# Reading a minibinder's interface with a bacterial E2 family protein

An aspartate, the only acidic residue at the site, lies among tryptophans, prolines and alanines on the surface of our target, bacterial E2 family protein E. Facing it is a helical minibinder of 67 residues. Every structure and binding effect described here is computed, and none has been measured.

Target sequence: MSILERHFQDISKKHPNATLELQSGGTAVVSMPAVQLPKGWNRAEVGIKFVVPAGYPQAAPDCFWAEPALALEHGGTPQNTGQQATPGVPSEWLWFSWHPSTWKPNSDNLLTYLNVIRRRLGEAR

Starting binder: DFEALLRLFAQADPGASAAEVIRQFLQYAEWFDERHLGGGRNSEDDERYFLQTARNYLDFLRQLEQQ

The binder meets the target through its second and third helices. Each step makes one or more substitutions in the parent, the best design so far.

## Step 1: Q24M

What would you expect from Q24M in the binder's second helix?

Result: Expect weaker binding. Q24 lies against target A54 and G55 and hydrogen bonds to the A54 backbone. With methionine, the binder cannot be placed reliably on the target. Losing the polar amide may be the cause, and Q24 stays.

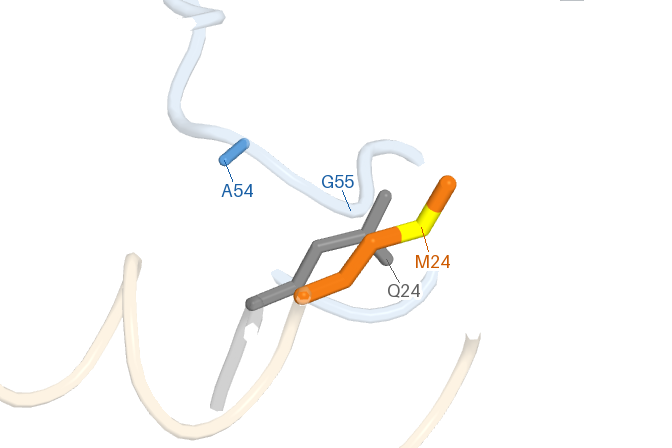
Q24M beside target A54 and G55, with the old side chain gray, the new one orange and target residues blue. The close-ups each come from a single predicted structure, whose polar contacts are dashed; the description keeps to bonds found in a majority of the models.

## Step 2: Y28I

What verdict would you give Y28I, one turn along that helix?

Result: Strongly unfavourable; predicted binding falls sharply. Y28 rests on target A59, whereas the isoleucine variant has no dependable docked position. A short, branched side chain probably cannot replace the ring's reach and flat face. Y28 stays.

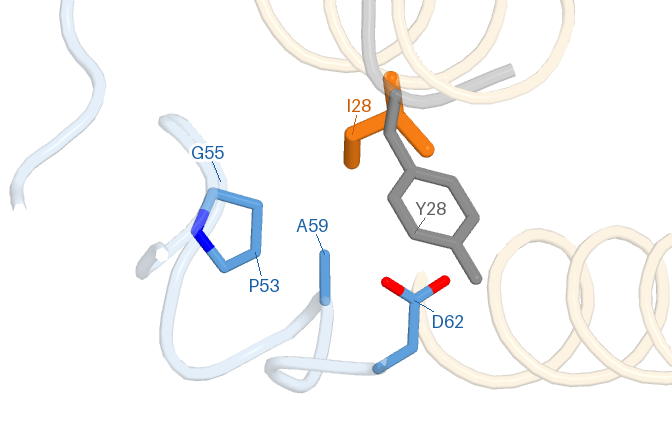
Y28I with target P53, G55, A59 and D62.

## Step 3: Y57F

Does Y57F, in the third helix, impair predicted binding?

Result: No, predicted binding improves. Both rings lie against target G55, Q58 and A59, so the hydroxyl may simply be costly to bury there.

Other contacts shift too. Binder Q27, Y28 and Y49 gain contact with target A54, P53 and D62, respectively. Binder Q24 leaves target A54, binder R35 leaves target Q84, and binder H36 loses its hydrogen bond to target S97. The Y57F design becomes the parent.

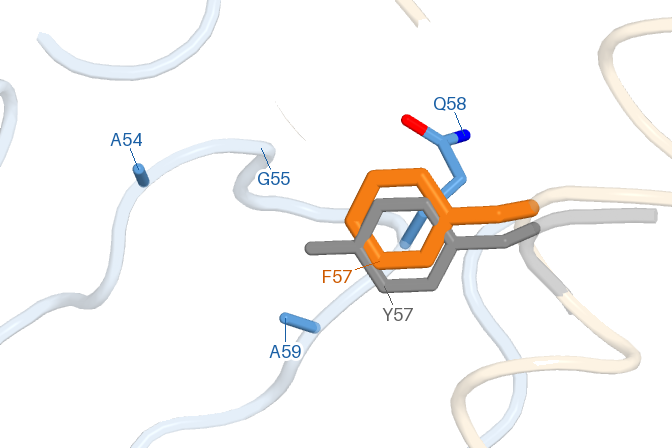
Y57F with target A54, G55, Q58 and A59.

## Step 4: F60Y

Does F60Y, further along the third helix, make the binder less effective?

Result: No; it is predicted to be about equally effective. Either ring touches target Q58, and the added hydroxyl finds no evident partner. The parent keeps F60.

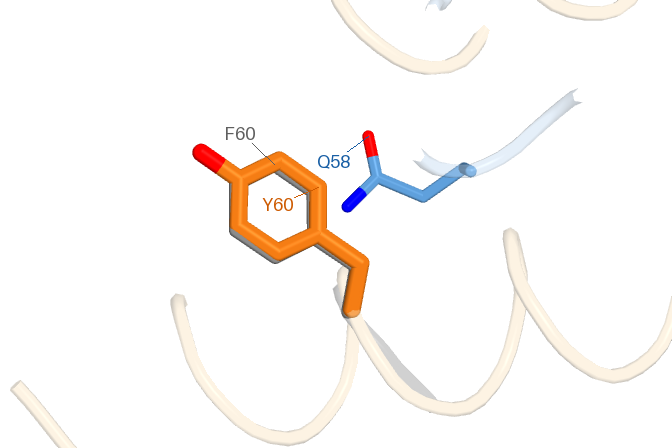
F60Y beside target Q58.

## Step 5: Y49R

Should you expect Y49R, also in the third helix, to leave binding intact or change it?

Result: Expect a change for the better. Y49 lies against target D62, H99 and P100. Arginine gives up P100 but forms a salt bridge with D62 and adds a hydrogen bond to its contact with H99. Binder R35 also regains target Q84.

A long, positive side chain suits a neighbouring carboxylate, which plausibly explains the gain. Y49R joins the parent.

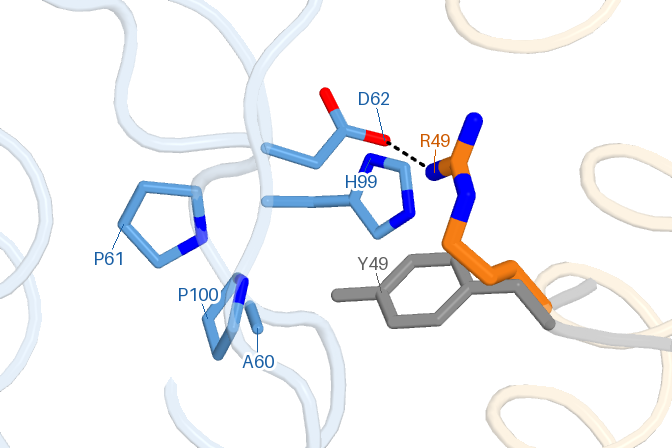
Y49R with target residues including D62, H99 and P100.

## Step 6: E34A

What would you expect from E34A in the second helix?

Result: Expect roughly unchanged binding. Neither glutamate nor alanine makes lasting contact with the target, and both sit comfortably in helices. The parent keeps E34.

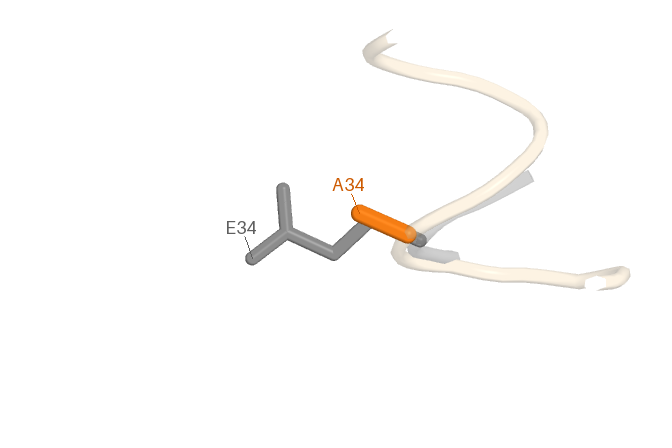
E34A, with no target residue near enough to be drawn.

## Step 7: Q27A

What verdict would you give Q27A, in the same helix?

Result: Neutral; predicted binding is flat. Q27 leans on target A54, which alanine only grazes. That contact appears to contribute little, and Q27 stays.

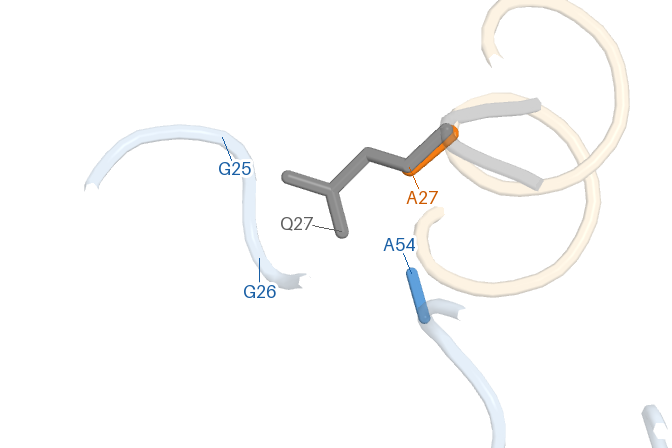
Q27A with target G25, G26 and A54.

## Step 8: E34P

Does E34P impair predicted binding?

Result: Yes, predicted binding is severely impaired. Proline, like glutamate, has no persistent target contact here, so the contacts do not explain the drop.

Since alanine is tolerated, the backbone is the likely cause. Proline lacks the amide hydrogen a helix needs and may distort the segment carrying binder W31, R35 and H36. E34 stays.

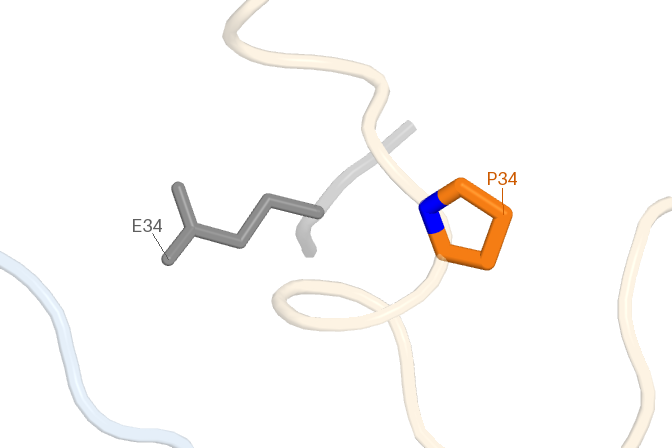
E34P, with no target residue close enough to appear.

## Step 9: Q24N+W31M

Does Q24N+W31M, both in the second helix, make the binder less effective?

Result: Yes, it is predicted to be far less effective. In the parent, Q24 touches target G55, and W31 spreads across target T27, V51 and P53. The variant has no trustworthy placement.

Asparagine shortens the reach of the amide, while methionine replaces a broad ring with a narrow chain. Either could be responsible, and neither is kept.

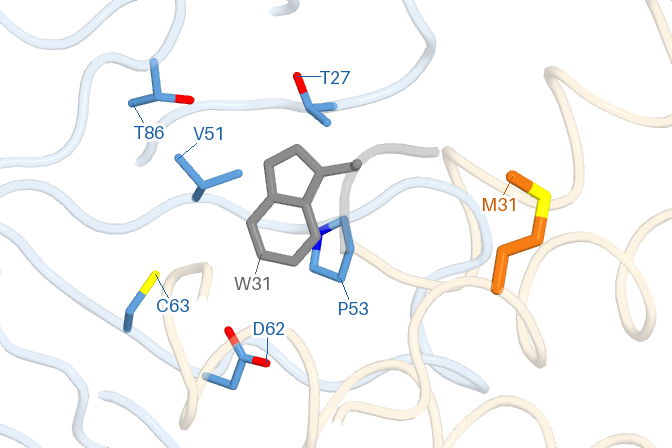
W31M, laid onto the earlier design's pose, with target residues including T27, V51 and P53.

## Step 10: Y28S+H36T

Should you expect Y28S+H36T, again in the second helix, to leave binding intact or change it?

Result: Expect a large change for the worse. Y28 covers target P53 and A59, and H36 hydrogen bonds to target D62. With both shortened, the binder's position becomes uncertain.

Losing the ring at 28 would fit the Y28I outcome, but H36T may contribute too. The parent is unchanged.

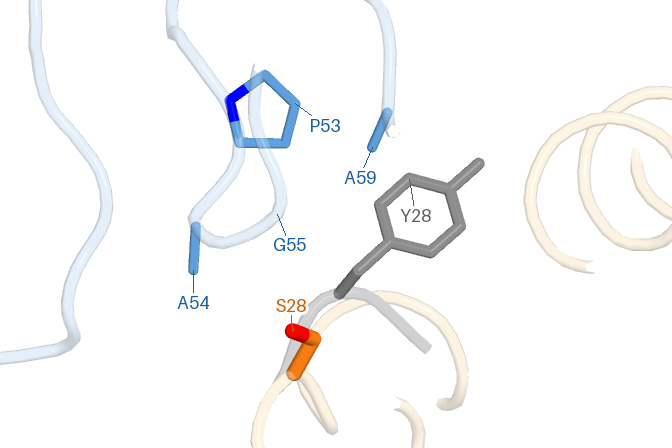
Y28S with target P53, A54, G55 and A59.

## Step 11: E34K+F57N

What would you expect from E34K+F57N, one substitution in each contacting helix?

Result: Expect much weaker binding. E34 has no regular target partner, while F57 covers target G55, Q58 and A59. No convincing complex emerges for the variant.

A small polar residue in place of that ring is the likelier cause, although the charge reversal at 34 is not tested alone. Both are discarded.

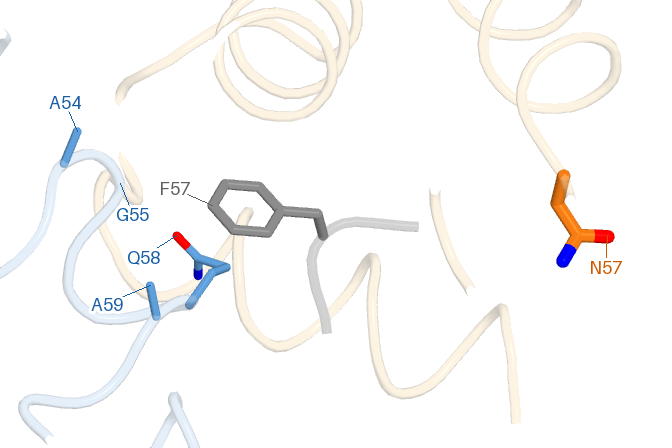
F57N, laid onto the earlier design's pose, with target A54, G55, Q58 and A59.

## Step 12: Y28I

What verdict would you give Y28I now that the parent carries F57 and R49?

Result: Strongly unfavourable; predicted binding again drops steeply. Y28 now touches target P53 as well as A59, and isoleucine once more leaves the docking unresolved. Being hydrophobic is apparently not enough here, so Y28 stays.

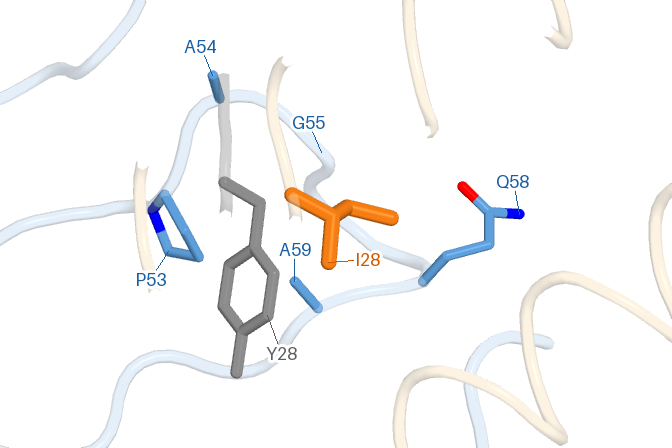
Y28I with target residues including P53 and A59.

## Step 13: L6I+R35I

Does L6I+R35I, in the first and second helices, impair predicted binding?

Result: No, predicted binding improves greatly. Position 6 makes no sustained target contact with either side chain. R35 touches target Q84, whereas I35 nestles against target W65 and W95 and hydrogen bonds to Q84 through its backbone. Binder W31 also gains a hydrogen bond to target T86.

A compact, apolar side chain suits a pair of tryptophans, so R35I is the likelier source of the gain, though neither substitution is tested alone. Both enter the parent.

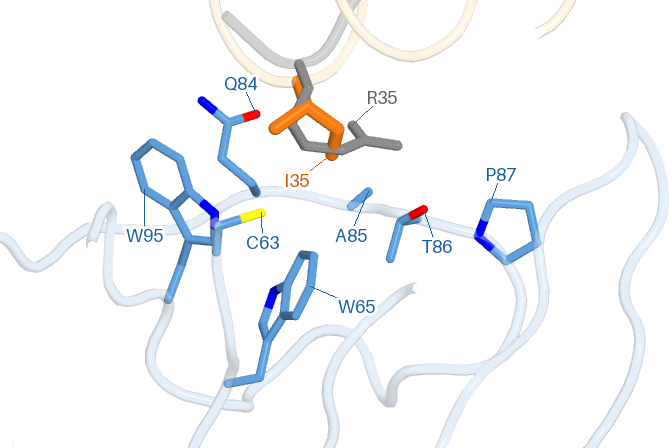
R35I with target residues including W65, Q84, T86 and W95.

## Step 14: Y28F+F60Y

Does Y28F+F60Y, removing one hydroxyl and adding another, make the binder less effective?

Result: No; predicted binding is about equal. F28 keeps tyrosine's contacts with target P53 and A59, and Y60 keeps phenylalanine's with target Q58.

Together with the isoleucine and serine variants, this suggests that position 28 needs the ring more than the hydroxyl. The parent is retained.

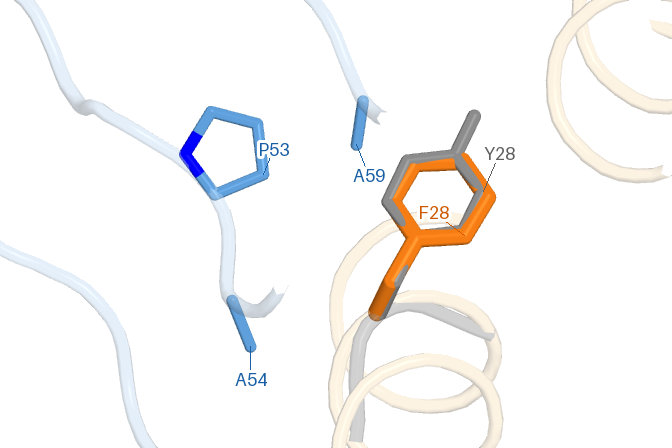
Y28F with target P53, A54 and A59.

## Step 15: F60Y

Should you expect F60Y alone to leave this parent's binding intact or change it?

Result: Expect it to stay intact. The ring touches target Q58 with or without the hydroxyl. This also makes it unlikely that opposing effects cancelled in the previous step. F60 stays.

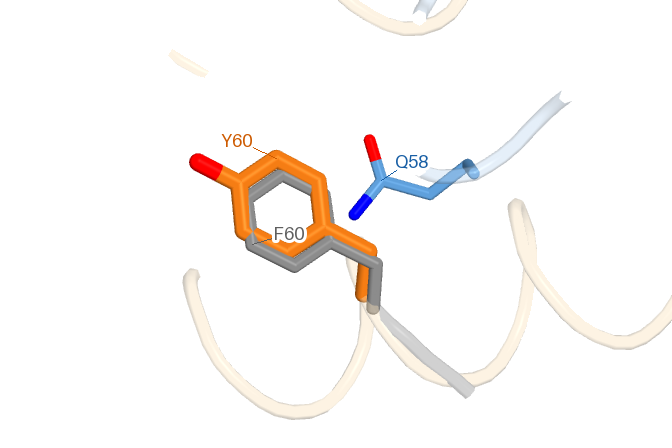
F60Y next to target Q58.

## Step 16: Q27A

What would you expect from Q27A in the current parent?

Result: Expect little change in binding. Here Q27 hydrogen bonds to the backbone of target G25 and touches target A54, while alanine only brushes them. The bond may be worth little because water can take its place. Q27 stays.

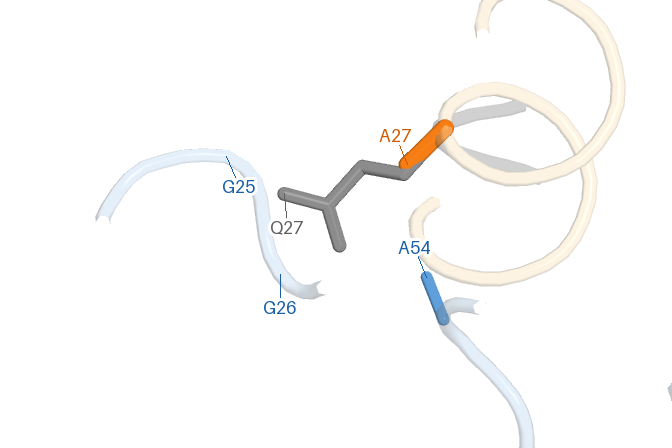
Q27A near target G25, G26 and A54.

## Step 17: F60V

What verdict would you give F60V?

Result: Neutral; predicted binding holds level. Valine is much smaller than phenylalanine but still touches target Q58, so this contact does not seem to need a ring. The parent keeps F60.

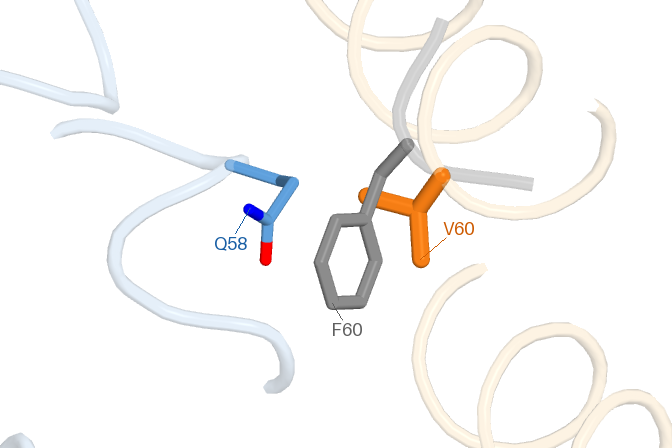
F60V beside target Q58.

## Step 18: I35P

Does I35P impair predicted binding?

Result: Yes, predicted binding suffers badly. I35 contacts target W65 and W95 with its side chain and target Q84 with its backbone. The proline variant cannot be docked with any certainty.

Proline probably both covers the tryptophans less well and distorts the local backbone. I35 stays.

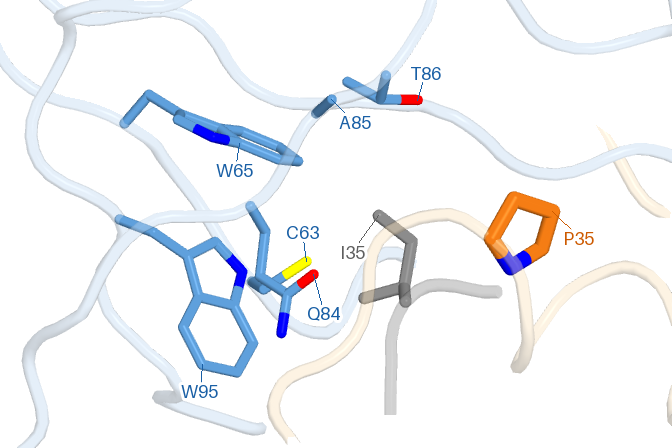
I35P, laid onto the earlier design's pose, with target residues including W65, Q84 and W95.

## Step 19: I35N+F57T

Does I35N+F57T make the binder less effective?

Result: Yes, far less effective, by prediction. N35 hydrogen bonds to target Q84 but abandons W65 and W95. T57 only skims target Q58, where F57 covers G55, Q58 and A59. Binder W31 also loses target C63 and its hydrogen bond to T86, and binder H36 no longer presses against target D62.

Both substitutions replace apolar surface with a small polar group, and their shares of the loss cannot be separated. Neither is kept.

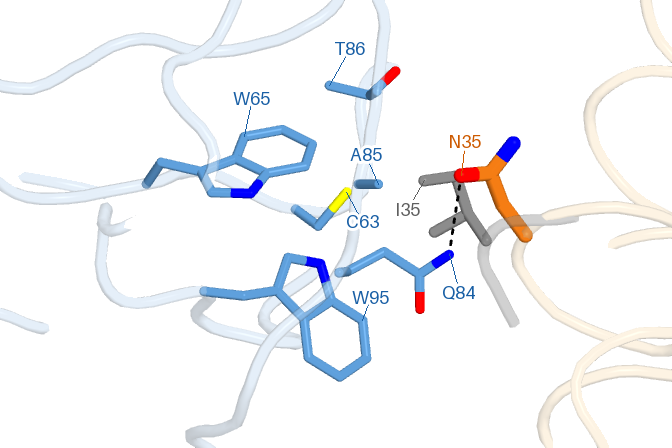
I35N with target residues including W65, Q84 and W95.

## The final design

The best design is the parent established in step 13, carrying L6I+R35I+Y49R+Y57F. It is predicted to bind far better than the starting binder, and its interface is modelled with confidence.

Final binder: DFEALIRLFAQADPGASAAEVIRQFLQYAEWFDEIHLGGGRNSEDDERRFLQTARNFLDFLRQLEQQ

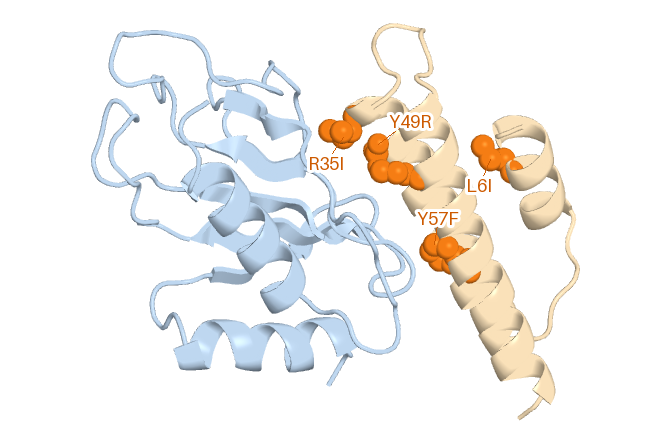
The whole final complex, with the target pale blue, the binder pale orange and side chains that differ from the start as orange spheres.

## What this target wants

The predictions favor well-shaped apolar contacts. Binder position 28 wants an aromatic ring against target P53 and A59, and position 57 prefers phenylalanine to tyrosine over target G55, Q58 and A59. The best design also sets I35 against target W65 and W95, and W31 across target T27, V51, P53, D62 and C63. The evidence for these last two comes largely from paired substitutions.

Among polar contacts, the predictions favor arginine at binder position 49, reaching target D62 and H99, and keeping glutamine at 24 beside target G55. Binder H36 also hydrogen bonds to target D62, though its importance is not isolated.

There is more freedom at binder positions 27 and 34, which accept alanine, and at 60, which accepts tyrosine or valine. The predictions argue against proline at 34 or 35, methionine at 24 and losing the ring at 28. Small polar residues at 35 and 57 are best avoided too, since they appear only in variants predicted to bind much more weakly.